# Changing a minibinder against an HU family DNA-binding protein

Our target was an HU family DNA-binding protein from a Bacteroidales bacterium.

Target sequence: MTNEDFVNTLSQQLNLEPSKTLELLTATVNIINEKINEGARISVDDFGIFDTEKKPEYIFVEQKSQQQFLVPPEITVVFKPDSAFIEKIKEKAR

Starting binder: SEEELEKIAKEAFDYLFSVAEDASEEGKPVGKAFAKLPKDDGALFMRILRAGIEILIDEYLKENQ

The predicted pose of the binder on its target:
Amino acid sequence: MTNEDFVNTLSQQLNLEPSKTLELLTATVNIINEKINEGARISVDDFGIFDTEKKPEYIFVEQKSQQQFLVPPEITVVFKPDSAFIEKIKEKAR
Amino acid sequence: SEEELEKIAKEAFDYLFSVAEDASEEGKPVGKAFAKLPKDDGALFMRILRAGIEILIDEYLKENQ
């Protein structure tokens, strides 16, 4: 599924213009990122948990030149679906 | 295969997240129409996330039938 196909389908379900849908989606992701950067853990009843995975900063030493590179830490958002949400998906998969 | 469904849900979220990031990178300022977002913790945003993830899961399930 392409990004365009996904946005169009979501727009139909929300009864919104595709550009409006994309704005809402982007705003949602920005809010999640903002809360995660504050160290918050987002829990949504009957849906799941949005948490973080943090890679520590480290120094890479190039063997040939002995040069040192600083690799910055990386933070990613991880979705952990709730059992209630999984049960809903099972019902659809029948 | 509950474990498989969990994996699919996580992949759907990753895809949804990437779509939003691609839109932001293409230079569109996010949400001037959203400058006054509801102060309630995103009942609207959660509906958007649920709908989007369900769409992606439904598409995956179709392909595996």

Every structure and binding effect here was predicted by a model, and none is an experimental finding.

## A20->L + I55->T

The binder bearing A20->L + I55->T was predicted to underperform the parent sequence, our best design so far, which we kept. Binder A20 had sat against target L25 and V29, and I55 against target M1, F6, T9, L10 and Q13. The mutant could not be placed reliably. Leucine may have crowded its site, or the smaller, polar threonine may have weakened a largely greasy contact.

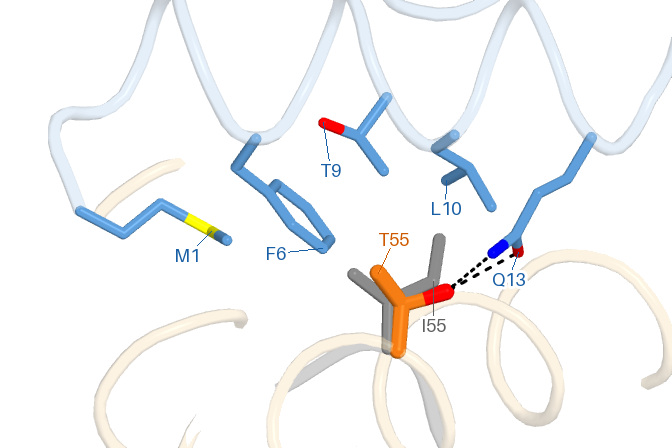
I55->T beside target M1, F6, T9, L10 and Q13, with the old side chain gray, the new one orange and target residues blue. Dashes in these pictures mark polar contacts in a single prediction; a bond that most other predictions lack is treated as absent in the text.

## F17->L + G52->S

Grafting F17->L + G52->S onto the parent sequence left its predicted grip about the same, so neither change stayed. F17, in the binder's first helix, had lain against target V29, N33 and V77, while G52 only grazed target F6 and L10. The mutant's pose was too uncertain to interpret.

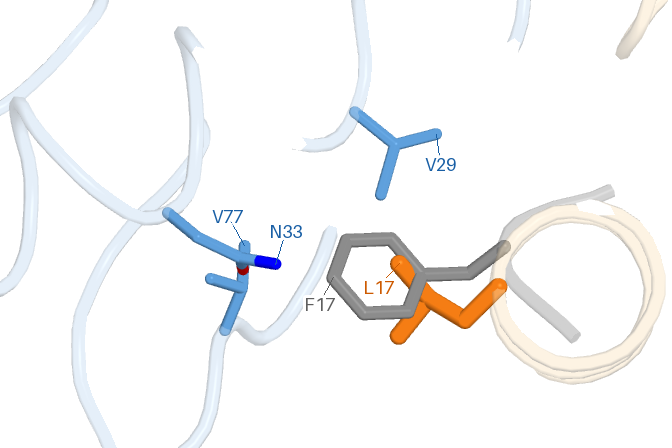
F17->L near target V29, N33 and V77.

## Y15->D + F34->W

With Y15->D + F34->W in place, computed binding stayed level, and we kept the parent sequence. Binder Y15 had hydrogen-bonded to target M1 and N3 and touched F6, while F34, in the second helix, met target A27. Without a trustworthy pose, we could not tell what replaced those contacts.

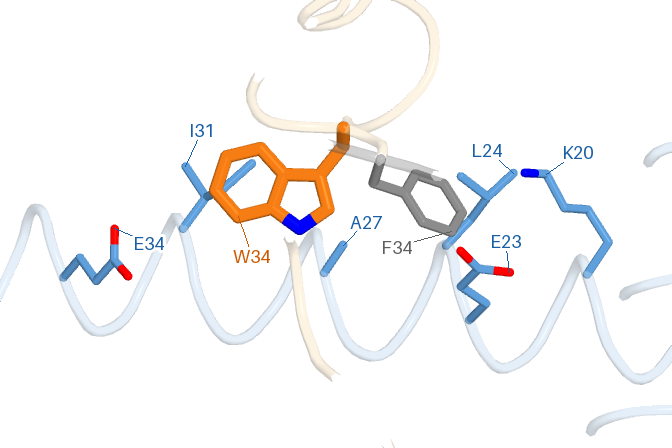
F34->W with target K20, E23, L24, A27, I31 and E34.

## F17->H + L37->F

The bottom line on F17->H + L37->F was essentially unaffected predicted binding. Histidine kept target V29, lost V77 and hydrogen-bonded to N33. Binder L37 had only brushed target I31, whereas phenylalanine reached target L24. Gains and losses may have cancelled, and we passed over this mutant.

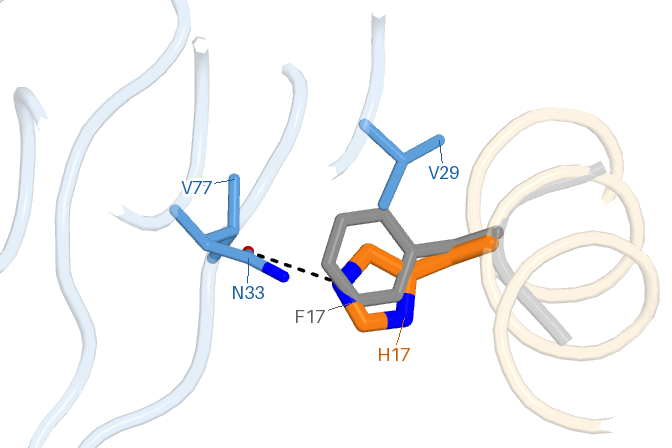
F17->H near target V29, N33 and V77.

## L5->I + E54->P

L5->I + E54->P likely disfavored complex formation, and we dropped it. Binder L5 had rested on target I86, I89 and K90, while E54 touched target F85 and formed salt bridges with K88 and K92. No dependable pose emerged. Proline was the natural suspect, since it removes the charge and tends to break a helix, here the binder's third, but it was never tested alone.

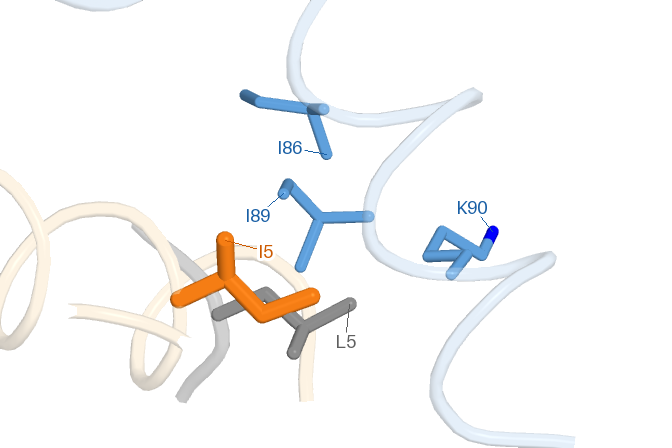
L5->I beside target I86, I89 and K90.

## D58->E + E59->V

The binder bearing D58->E + E59->V performed like the parent sequence in the model and was set aside. The longer acid at 58 kept the salt bridge to target K92, and valine touched target M1 as glutamate had. With the same partners at both positions, a level result made sense.

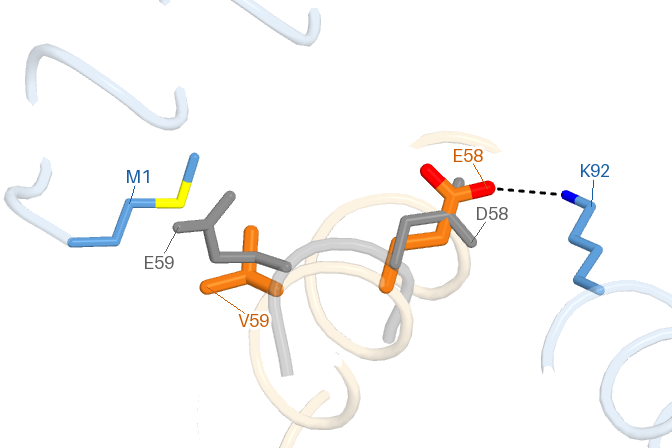
E59->V and D58->E with target M1 and K92.

## E2->W + A20->H

Grafting E2->W + A20->H onto the parent sequence loosened its predicted grip, so we discarded both. Binder E2 had touched target I86 and formed a salt bridge with K90, which tryptophan cannot make. Histidine put a bulky, polar ring where alanine had faced target L25 and V29. Either could have hurt, and the pose was too doubtful to say.

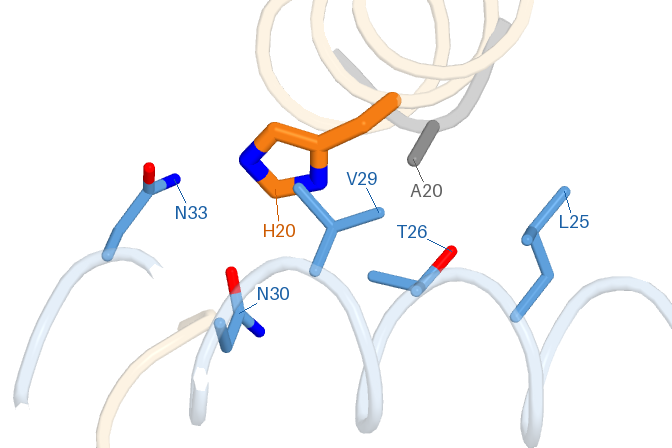
A20->H among target L25, T26, V29, N30 and N33.

## D22->N

With D22->N in place, predicted binding held level, and the aspartate stayed. It had hydrogen-bonded to target N3. Asparagine can make such a bond without the charge, although we had no reliable pose to confirm it.

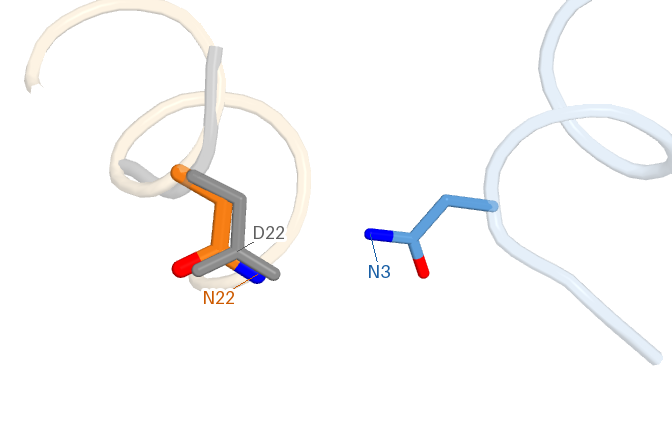
D22->N next to target N3.

## L5->Y + E59->D

For L5->Y + E59->D, the bottom line was improved predicted binding, and this mutant became the parent sequence. Tyrosine kept leucine's contacts with target I86, I89 and K90 and extended to A93, while the shorter acid at 59 still touched target M1. The ring's wider coverage of the target's last helix may have helped, even as binder E54 lost its salt bridge to target K92.

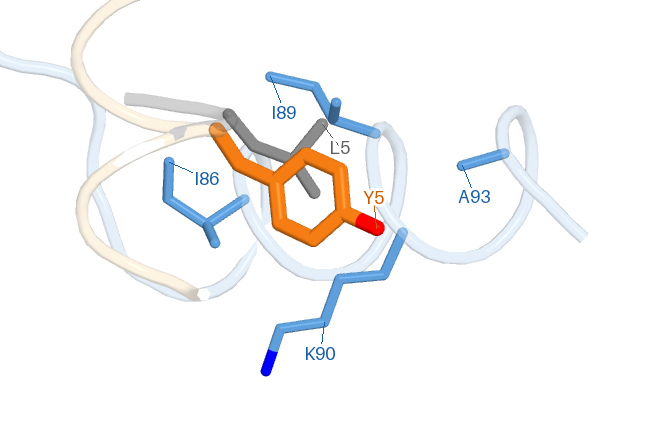
L5->Y against target I86, I89, K90 and A93.

## L16->V + F45->L

L16->V + F45->L likely left complex formation unaffected, and neither was kept. Valine still met target F6 and L25. At binder position 45, leucine retained target A27 and T28, traded I31 for L24, and gained a backbone hydrogen bond to T28. Both sites seemed to tolerate a smaller hydrophobic residue.

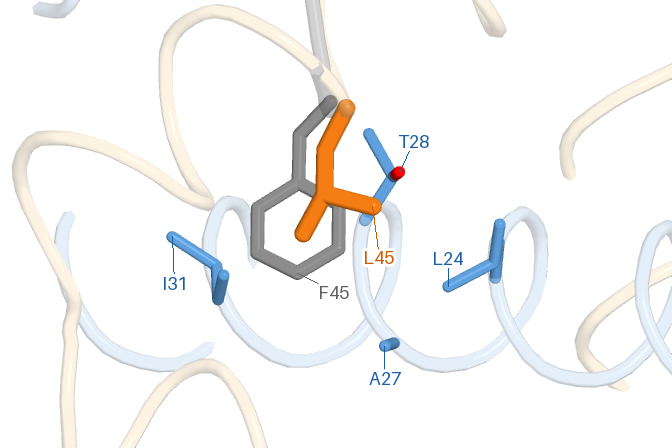
F45->L with target L24, A27, T28 and I31.

## E2->D + I53->F

The binder bearing E2->D + I53->F was predicted to outperform the parent sequence, and replaced it. Aspartate kept the salt bridge to target K90 and no longer sat close to the like-charged target E87. Phenylalanine met target F47, F79 and F85, as isoleucine had. A ring may fill that aromatic cluster better, but reduced repulsion could also explain the gain.

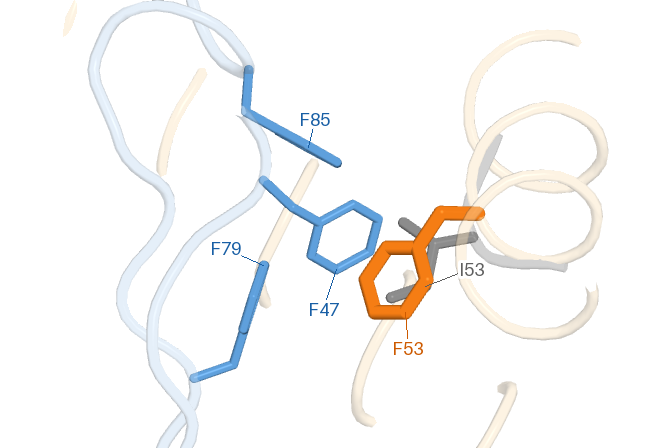
I53->F among target F47, F79 and F85.

## Y15->N + P38->I

Grafting Y15->N + P38->I onto the parent sequence improved its modelled grip, and we carried both forward. By now binder position 15 had no stable contact, with either side chain. P38 had none either, but isoleucine reached target L24, A27 and I31. That new hydrophobic contact from the second helix was the likelier contributor.

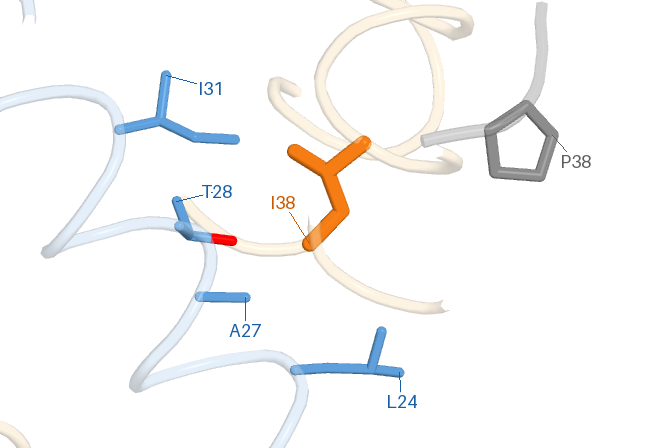
P38->I with target L24, A27, T28 and I31, the old binder overlaid on the new pose.

## F13->W + R47->N

With F13->W + R47->N in place, predicted binding fell sharply, and we rejected the mutant. Binder F13 had lain on target strand residues F50, V77, V78 and F79. Tryptophan lost V78 but added target V29, I32 and a hydrogen bond to the V77 backbone. Asparagine gave up R47's contact with target L14. Perhaps the larger ring strained the fit, but the contacts did not explain so large a drop.

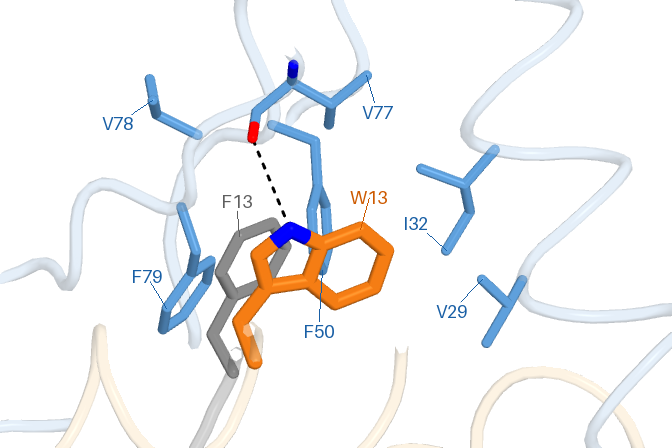
F13->W among target V29, I32, F50, V77, V78 and F79.

## F13->L + F34->R

The verdict on F13->L + F34->R was poorer predicted binding, so the parent sequence stood. Leucine held target F50 and F79 but lost V77 and V78. Arginine left phenylalanine's site on target K20, E23 and L24 for target I31 and a salt bridge with target E34. Binder I38 also lost target L24 and A27. The lost packing may have outweighed the new charge pair.

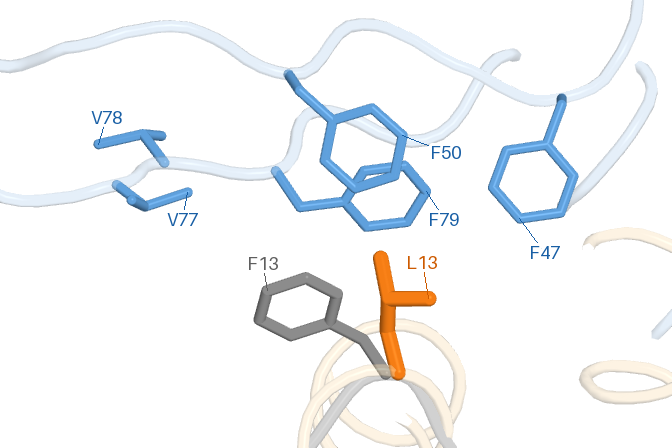
F13->L beside target F47, F50, V77, V78 and F79.

## L61->E

L61->E likely disfavored complex formation, and by a wide margin, so leucine stayed. Near the end of the binder's third helix, it had rested on target K92 and A93. The mutant gave no credible pose. An acid beside a lysine might look attractive, but this site apparently needed nonpolar packing.

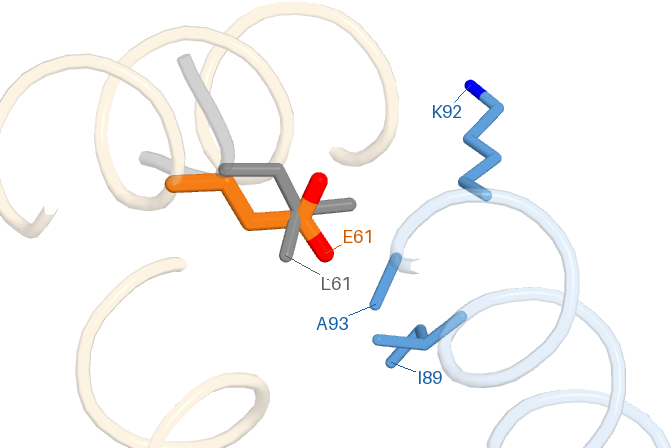
L61->E near target I89, K92 and A93.

## A20->V + A51->L

The binder bearing A20->V + A51->L beat the parent sequence in the model and took its place. Valine extended alanine's contact with target V29 to L25 and T26. A51 had hardly reached target L10 and Q13, whereas leucine settled against Q13 and L14. Both plausibly filled spare room. Recall that leucine and histidine at 20 appeared in weaker mutants, so that room may be limited.

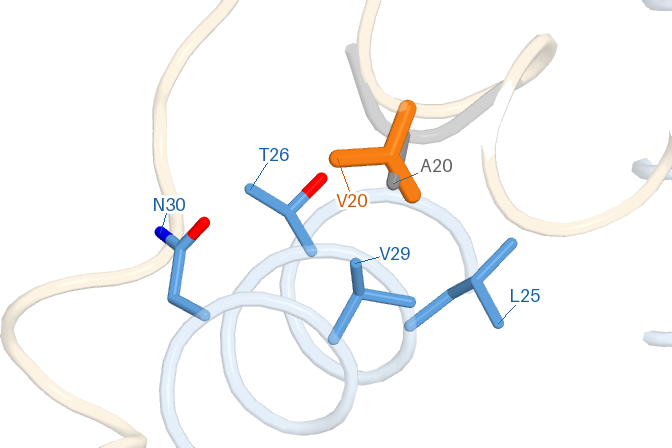
A20->V with target L25, T26, V29 and N30.

## I38->L + E54->M

Grafting I38->L + E54->M onto the parent sequence weakened its predicted grip, and we kept neither. Leucine held target I31 but lost isoleucine's contact with L24. Binder E54 now only skimmed target K92, while methionine packed against it and F85. That added contact seemingly did not make up for the altered shape at 38 or the lost acid.

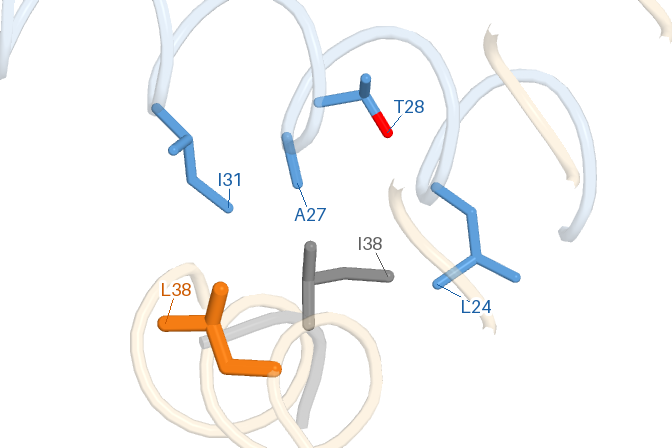
I38->L with target L24, A27, T28 and I31.

## F34->A

With F34->A in place, predicted binding rose, giving us a new parent sequence. Phenylalanine had touched target K20, E23 and L24, and alanine touched only E23. But look at the neighboring binder loop: V30 gained target E23 and T26, and the G31 backbone hydrogen-bonded to target E23. Removing the ring probably let the loop settle closer. Neither tryptophan nor arginine here had been part of an improved mutant, which fitted that reading.

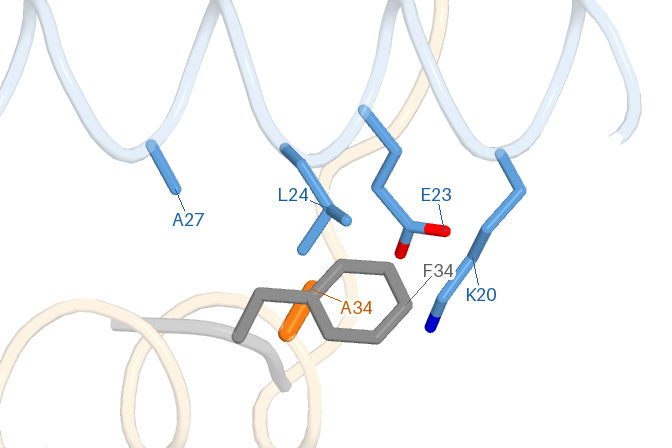
F34->A beside target K20, E23, L24 and A27.

## F17->W + L56->M

The bottom line on F17->W + L56->M was stronger predicted binding, and we adopted both. Tryptophan kept phenylalanine's contacts with target V29 and I32, reached F50 and hydrogen-bonded to N33. Methionine stayed on target F6, as leucine had. Histidine at 17 had made the N33 bond without a net gain, so tryptophan may have helped by combining it with a larger nonpolar face, though methionine could share the credit.

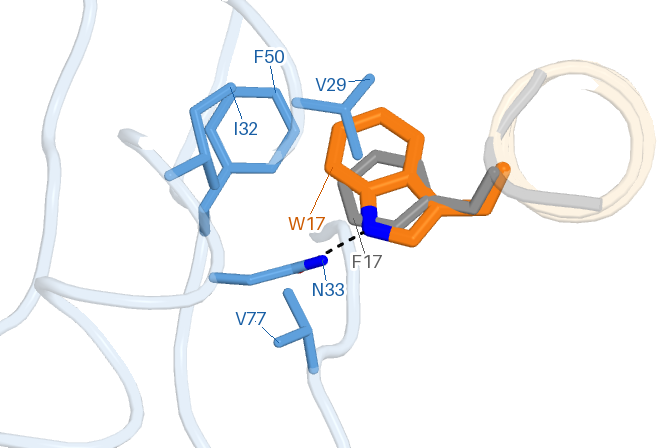
F17->W among target V29, I32, N33, F50 and V77.

## What this target wants from a binder

That last mutant was our best overall, with a confidently modelled interface and far better predicted binding than the starting design.

Final binder: SDEEYEKIAKEAFDNLWSVVEDASEEGKPVGKAAAKLIKDDGALFMRILRLGFEIMIDDYLKENQ

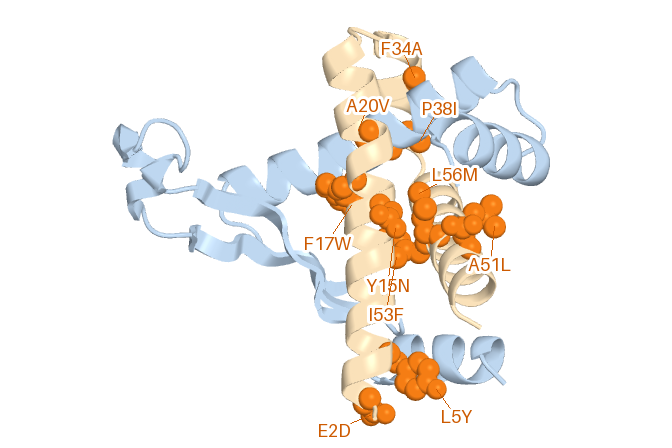
The final complex, with the target pale blue, the binder pale orange and side chains that differ from the start as orange spheres.

The predictions favored a broad hydrophobic interface. At its center, binder F13, W17, L49 and F53 covered the target's strand phenylalanines F47, F50 and F79, with W17 also hydrogen-bonding to target N33. The target's first two helices took mostly aliphatic side chains: binder V20, I38, I48, L51, I55 and M56. Its last helix took binder Y5, I57 and L61, flanked by the acids D2 and D58, which paired with target K90 and K92.

The predictions argued against bulk at binder position 34 and glutamate at 61, the clearest lessons because each rested on a single change. More tentatively, since these came in pairs, they favored keeping phenylalanine at 13 and isoleucine at 38 and 55, and avoiding proline at 54 or anything larger than valine at 20. Fit seemed to matter more than simply adding contacts.